Substitutions in a minibinder against a DUF465 domain-containing protein

The target is a DUF465 domain-containing protein: MTIEARVRELDQRHQSLKSIIAREERSPSVDSLYLKELKRKKLKLKEEIERIKTVQRQELETIQ

The starting binder, which is the first parent: MSEKERIAIGLRLMERHRNALDSGFEEFKRTGNEAAFLDLADDLLENFSKSARRLGVDELIPEFIGVIQSHPDMIDAYIAAANQ

Every structure and binding outcome here comes from computation rather than experiment.

Binder Arg53, on helix 2, forms a salt bridge with target Glu50, hydrogen-bonds to its backbone, and touches target Lys53 and Arg57. Does the Arg53 to His variant bind less or more avidly than the parent? Less avidly, by prediction. Histidine contacts only target Arg57, so the lost pairing with Glu50 is the likely cost.

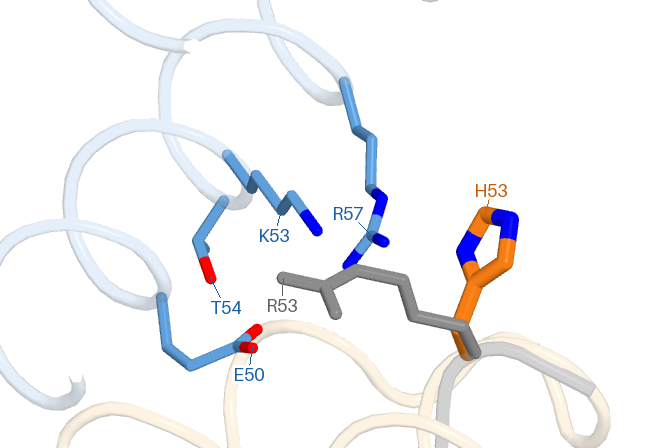
Arg53 to His near target Glu50, Lys53 and Arg57, with the old side chain gray, the new one orange and target residues blue. Only one of the repeated predictions is pictured each time, with dashes for its possible hydrogen bonds; some don't hold up in repeat predictions, and the text doesn't count them.

Binder Leu38, on helix 2, rests against target Lys39 and Arg40. In which direction does Leu38 to Arg push predicted binding? Sharply downward. The variant cannot be placed reliably on the target, plausibly because it brings a positive charge into an already positive patch.

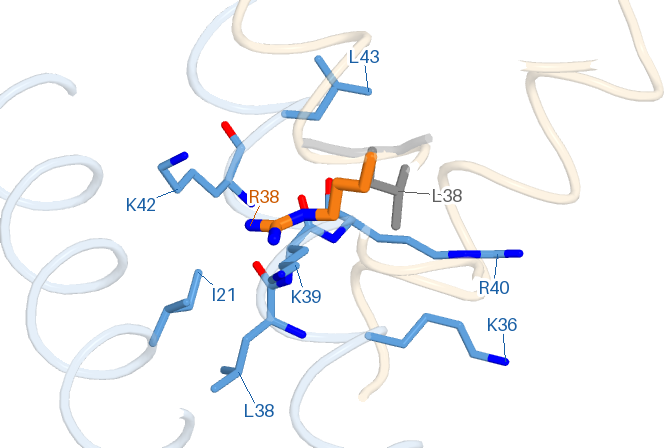
Leu38 to Arg, overlaid on the parent's pose, near target Lys39, Arg40 and Leu43.

Binder Asn47, on helix 2, makes no lasting target contact, while Gln69, on helix 3, hydrogen-bonds to target Glu47. What is the net effect of Asn47 to Asp with Gln69 to Glu? Essentially none is predicted, and the parent stays. Glu69 forms salt bridges with target Lys44 and Arg51, perhaps offset by repulsion from Glu47.

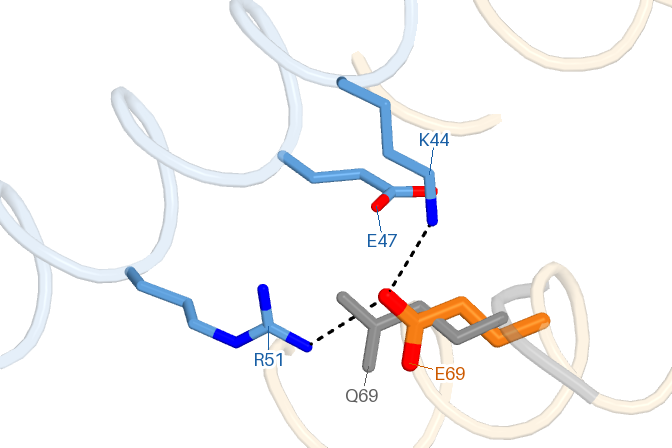
Gln69 to Glu beside target Lys44, Glu47 and Arg51.

On helix 2, binder Ala35 touches target Lys39, and Leu38 touches target Lys39 and Arg40. Would discarding Ala35 to Glu with Leu38 to Glu mean missing a better binder? No, predicted binding declines. Glu35 lies against target Leu35, Lys36 and Lys39, Glu38 pairs with target Arg40, and binder Asp39 gains a salt bridge to target Lys42. These gains may not repay the loss of leucine's hydrophobic surface, though either substitution could be responsible.

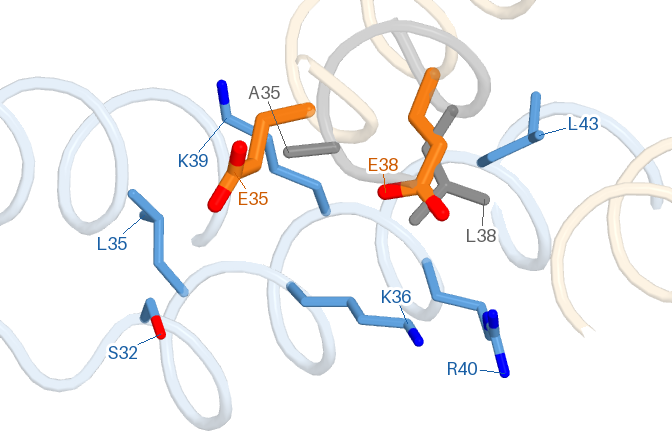
Ala35 to Glu and Leu38 to Glu near target Leu35, Lys36, Lys39 and Arg40.

Binder Asp42, on helix 2, forms a salt bridge with target Lys42, and Ile79, on helix 3, grazes target Arg40. What happens to affinity with Asp42 to Glu and Ile79 to Glu? Predicted affinity rises greatly, and this variant becomes the parent. Glu42 keeps the bridge, hydrogen-bonds to target His14 and lies against target Lys46, while Glu79 has no stable contact in this model. The longer reach at position 42 may help, but the trial does not separate the substitutions.

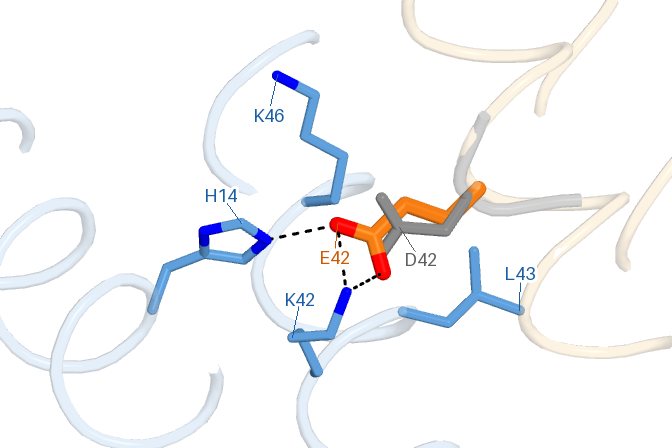
Asp42 to Glu among target His14, Lys42 and Lys46.

Binder Leu38 sits against target Lys39 and Arg40, and Glu46, also on helix 2, against target Lys46. Does Leu38 to Phe with Glu46 to Ser improve complementarity? No, modelled binding is about the same, and neither is kept. Phe38 adds contact with target Lys36, Ser46 hardly reaches Lys46, and binder Glu34 loses its salt bridge to Arg40. Small gains and losses may cancel.

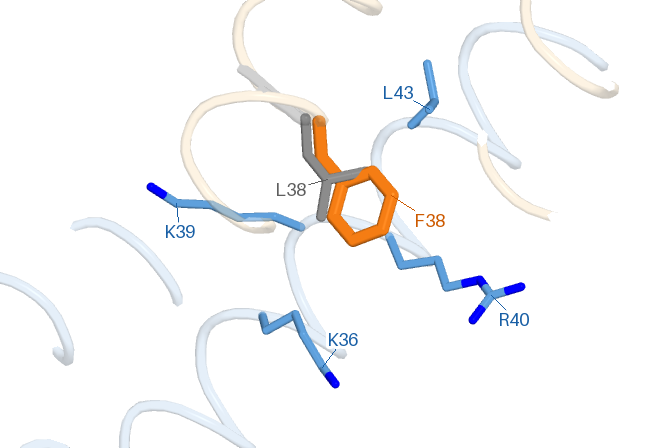
Leu38 to Phe beside target Lys36, Lys39 and Arg40.

On helix 3, binder Ile61 brushes target Glu50 and Thr54, and Ile65 nestles against target Glu47 and Arg51. Is binding less or more avid with Ile61 to Lys and Ile65 to Trp? Far less avid, by prediction. Lys61 hydrogen-bonds to Thr54 and Trp65 extends onto Glu50, while binder Arg53 loses its hold on the Glu50 backbone and target Lys53. Tryptophan's bulk may crowd this region, though the lysine could also contribute.

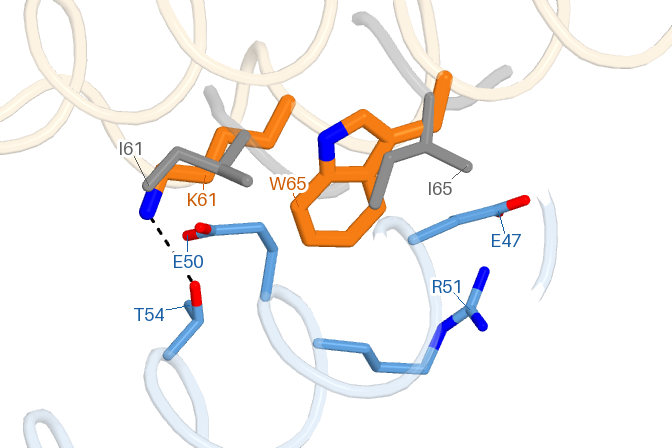
Ile61 to Lys and Ile65 to Trp near target Glu47, Glu50, Arg51 and Thr54.

Binder Glu42 engages target His14, Lys42 and Lys46, while Ile65 meets target Glu47 and Arg51. Which way do Glu42 to Asp and Ile65 to Leu push computed binding? Steeply downward. Asp42 retains His14 and Lys42 but loses Lys46, Leu65 keeps isoleucine's partners, and binder Arg53 now sits near the like charge of target Lys53. Shorter reach or altered branching may matter, but these modest contact changes hardly explain so large a drop.

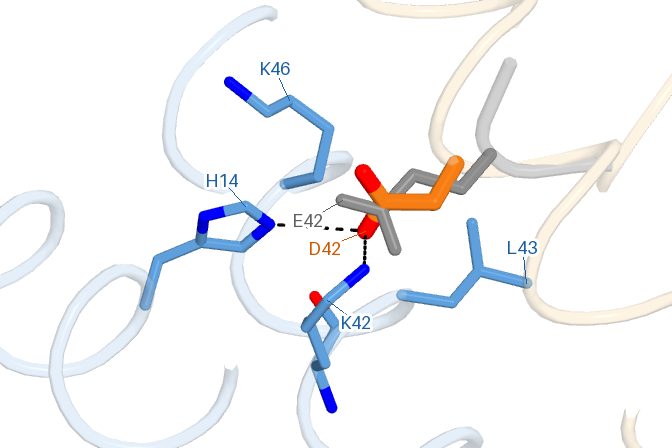
Glu42 to Asp among target His14, Lys42 and Lys46.

Binder Pro72, in helix 3, has no persistent contact with the target. What is the net effect of Pro72 to Gly? A net gain in predicted binding, making this variant the parent. Glycine has no persistent contact either, so direct interactions do not explain the gain. Removing a proline may relieve strain in the helix.

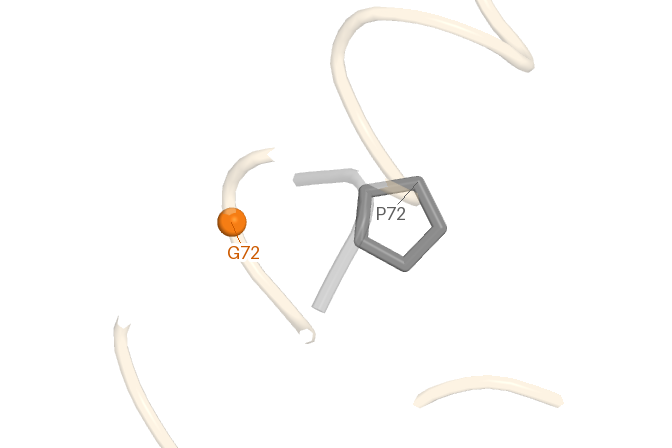
Pro72 to Gly, with the earlier binder overlaid on the variant's pose and no target residue near enough to draw.

Binder Arg53 pairs with target Glu50 and also contacts target Lys53 and Arg57. Would passing over Arg53 to Lys mean missing a better binder? No, it is predicted to bind about equally, and arginine stays. Lysine gives up the hydrogen bonds but keeps the Glu50 salt bridge that histidine lacks, suggesting that this charge pair matters most.

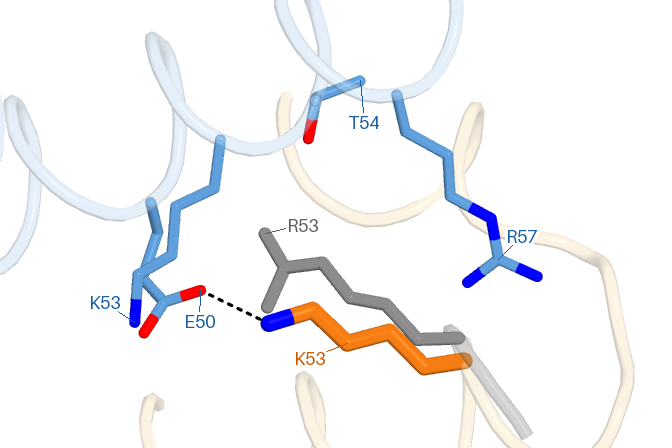
Arg53 to Lys near target Glu50, Lys53 and Arg57.

Binder Leu45, on helix 2, lies against target Lys46, Glu47 and Glu50, and in this parent Glu79 forms salt bridges with target Lys36 and Arg40. What happens to affinity with Leu45 to His and Glu79 to Lys? Predicted affinity falls sharply, and no dependable bound arrangement emerges. A polar ring in a central hydrophobic position, a reversed charge beside basic residues, or both could be responsible.

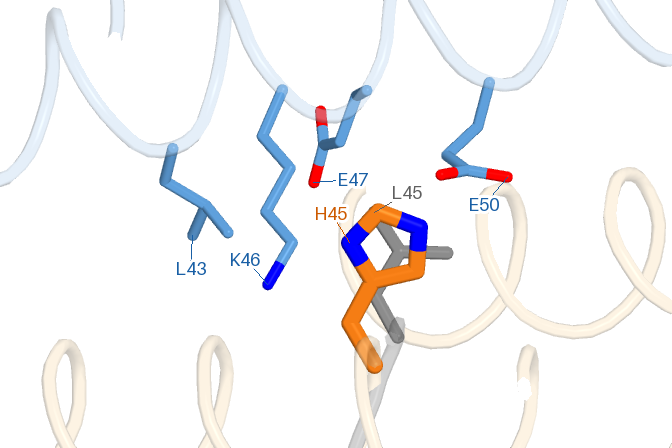
Leu45 to His near target Leu43, Lys46, Glu47 and Glu50.

Binder Glu46 touches target Lys46, and Ile61 skims target Glu50 and Thr54. Does Glu46 to Tyr with Ile61 to Asn improve the fit? No, predicted binding worsens greatly. The modelled complex is too uncertain to supply contacts. Since a variant with serine at 46 is tolerated, tyrosine's bulk or a loss of hydrophobic support at 61 seems likelier than the missing charge.

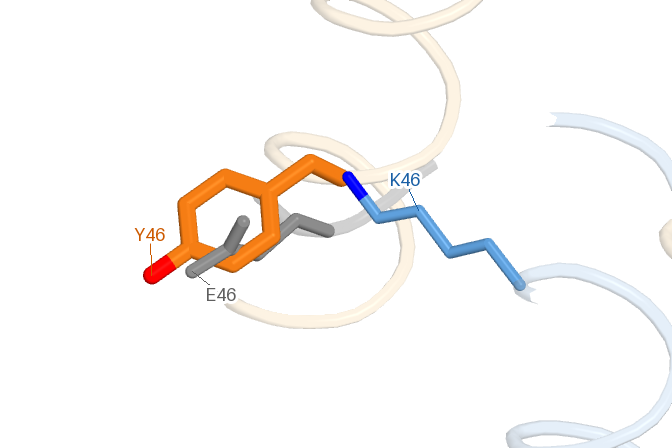
Glu46 to Tyr beside target Lys46.

Binder Asp76, on helix 3, forms a salt bridge with target Arg40. Does the Asp76 to Gln variant bind less or more avidly? About equally, by prediction, so the parent stands. Glutamine finds no regular partner, and binder Ala35 loses touch with target Lys39. The bridge may be dispensable because binder Glu34 and Glu79 also pair with Arg40.

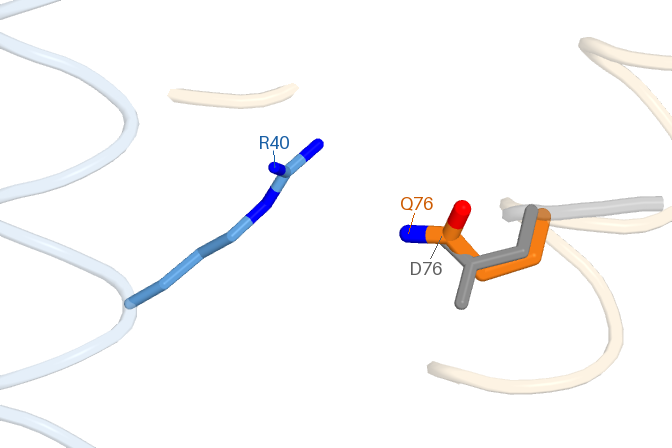
Asp76 to Gln beside target Arg40.

Binder Gly56, in the loop between helices 2 and 3, only just reaches target Arg57. Where does Gly56 to Gln push predicted binding? Nowhere much, and glycine stays. Glutamine's contact is just as faint, probably because this position lies at the rim of the interface.

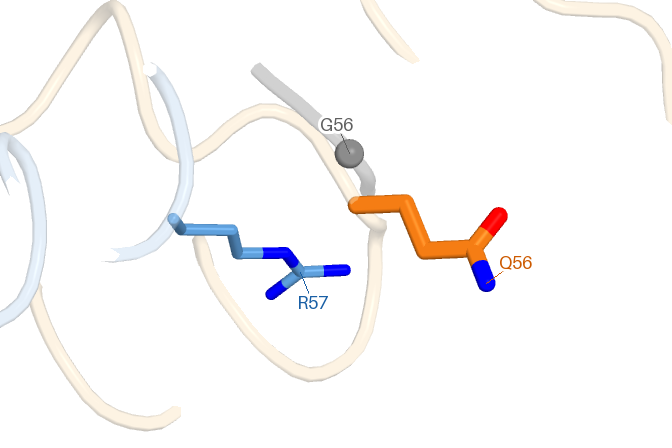
Gly56 to Gln beside target Arg57.

Binder Gln69 hydrogen-bonds to target Glu47, and Glu79 pairs with target Lys36 and Arg40. What is the net effect of Gln69 to Arg with Glu79 to Leu? No appreciable change is predicted, and neither is carried forward. Arg69 merely grazes Glu47, and Leu79 has no settled contact. The parent's polar contacts here appear dispensable, although opposing effects could be hidden.

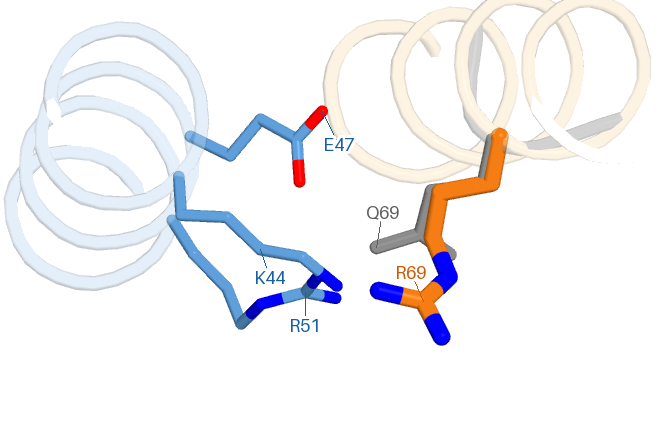
Gln69 to Arg near target Lys44, Glu47 and Arg51.

Binder Glu42 contacts target His14, Lys42 and Lys46, while Gln69 bonds to target Glu47. Would dropping Glu42 to Asp with Gln69 to Arg forfeit a better binder? No, computed binding declines. Asp42 keeps the same partners, Arg69 pairs with Glu47 but approaches positive target Arg51, and binder Arg53 nears target Lys53. Arg69 is tolerated in the previous trial, so suspicion falls on the shorter acid, though the contacts do not settle it.

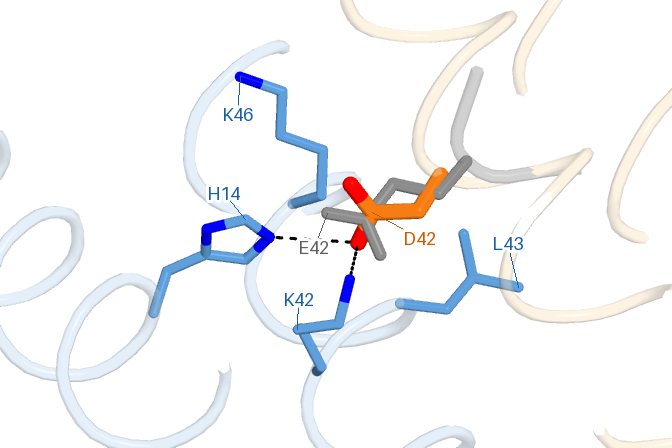
Glu42 to Asp near target His14, Lys42, Leu43 and Lys46.

The best design overall carries Asp42 to Glu, Pro72 to Gly and Ile79 to Glu, and is predicted to bind far better than the start: MSEKERIAIGLRLMERHRNALDSGFEEFKRTGNEAAFLDLAEDLLENFSKSARRLGVDELIPEFIGVIQSHGDMIDAYEAAANQ

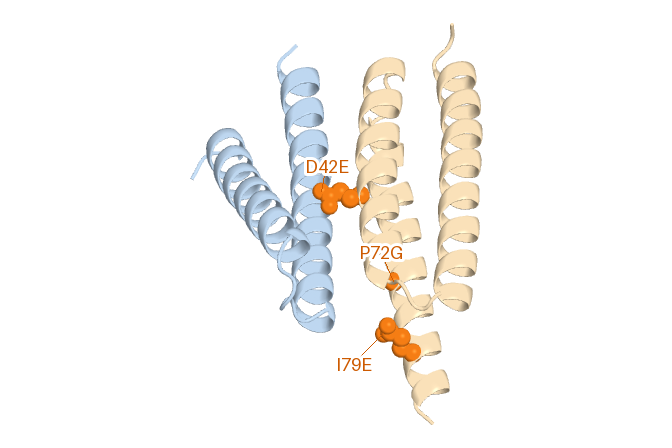
The final complex, with the target pale blue, the binder pale orange and side chains that differ from the start as orange spheres.

The predictions favor a binder whose helices 2 and 3 meet this largely basic, helical surface with hydrophobic side chains flanked by acids. Binder Leu38, Leu45 and Ile65 supply the packing, probably against the hydrocarbon stems of charged target residues, and phenylalanine also appears acceptable at 38. Glutamate is favored over aspartate at 42, facing target His14, Lys42 and Lys46, although that exchange is never tested alone. Position 53 prefers a long positive side chain that reaches target Glu50, and 72 does better with glycine than proline. Binder positions 56, 69 and 76 look permissive, and 79 seems not to require its acid.

The predictions argue against arginine at 38 and histidine at 53. Less certainly, because these come from paired substitutions, they also discourage acids at 35 and 38, histidine at 45, tyrosine at 46, polar residues at 61, tryptophan or leucine at 65, and lysine at 79.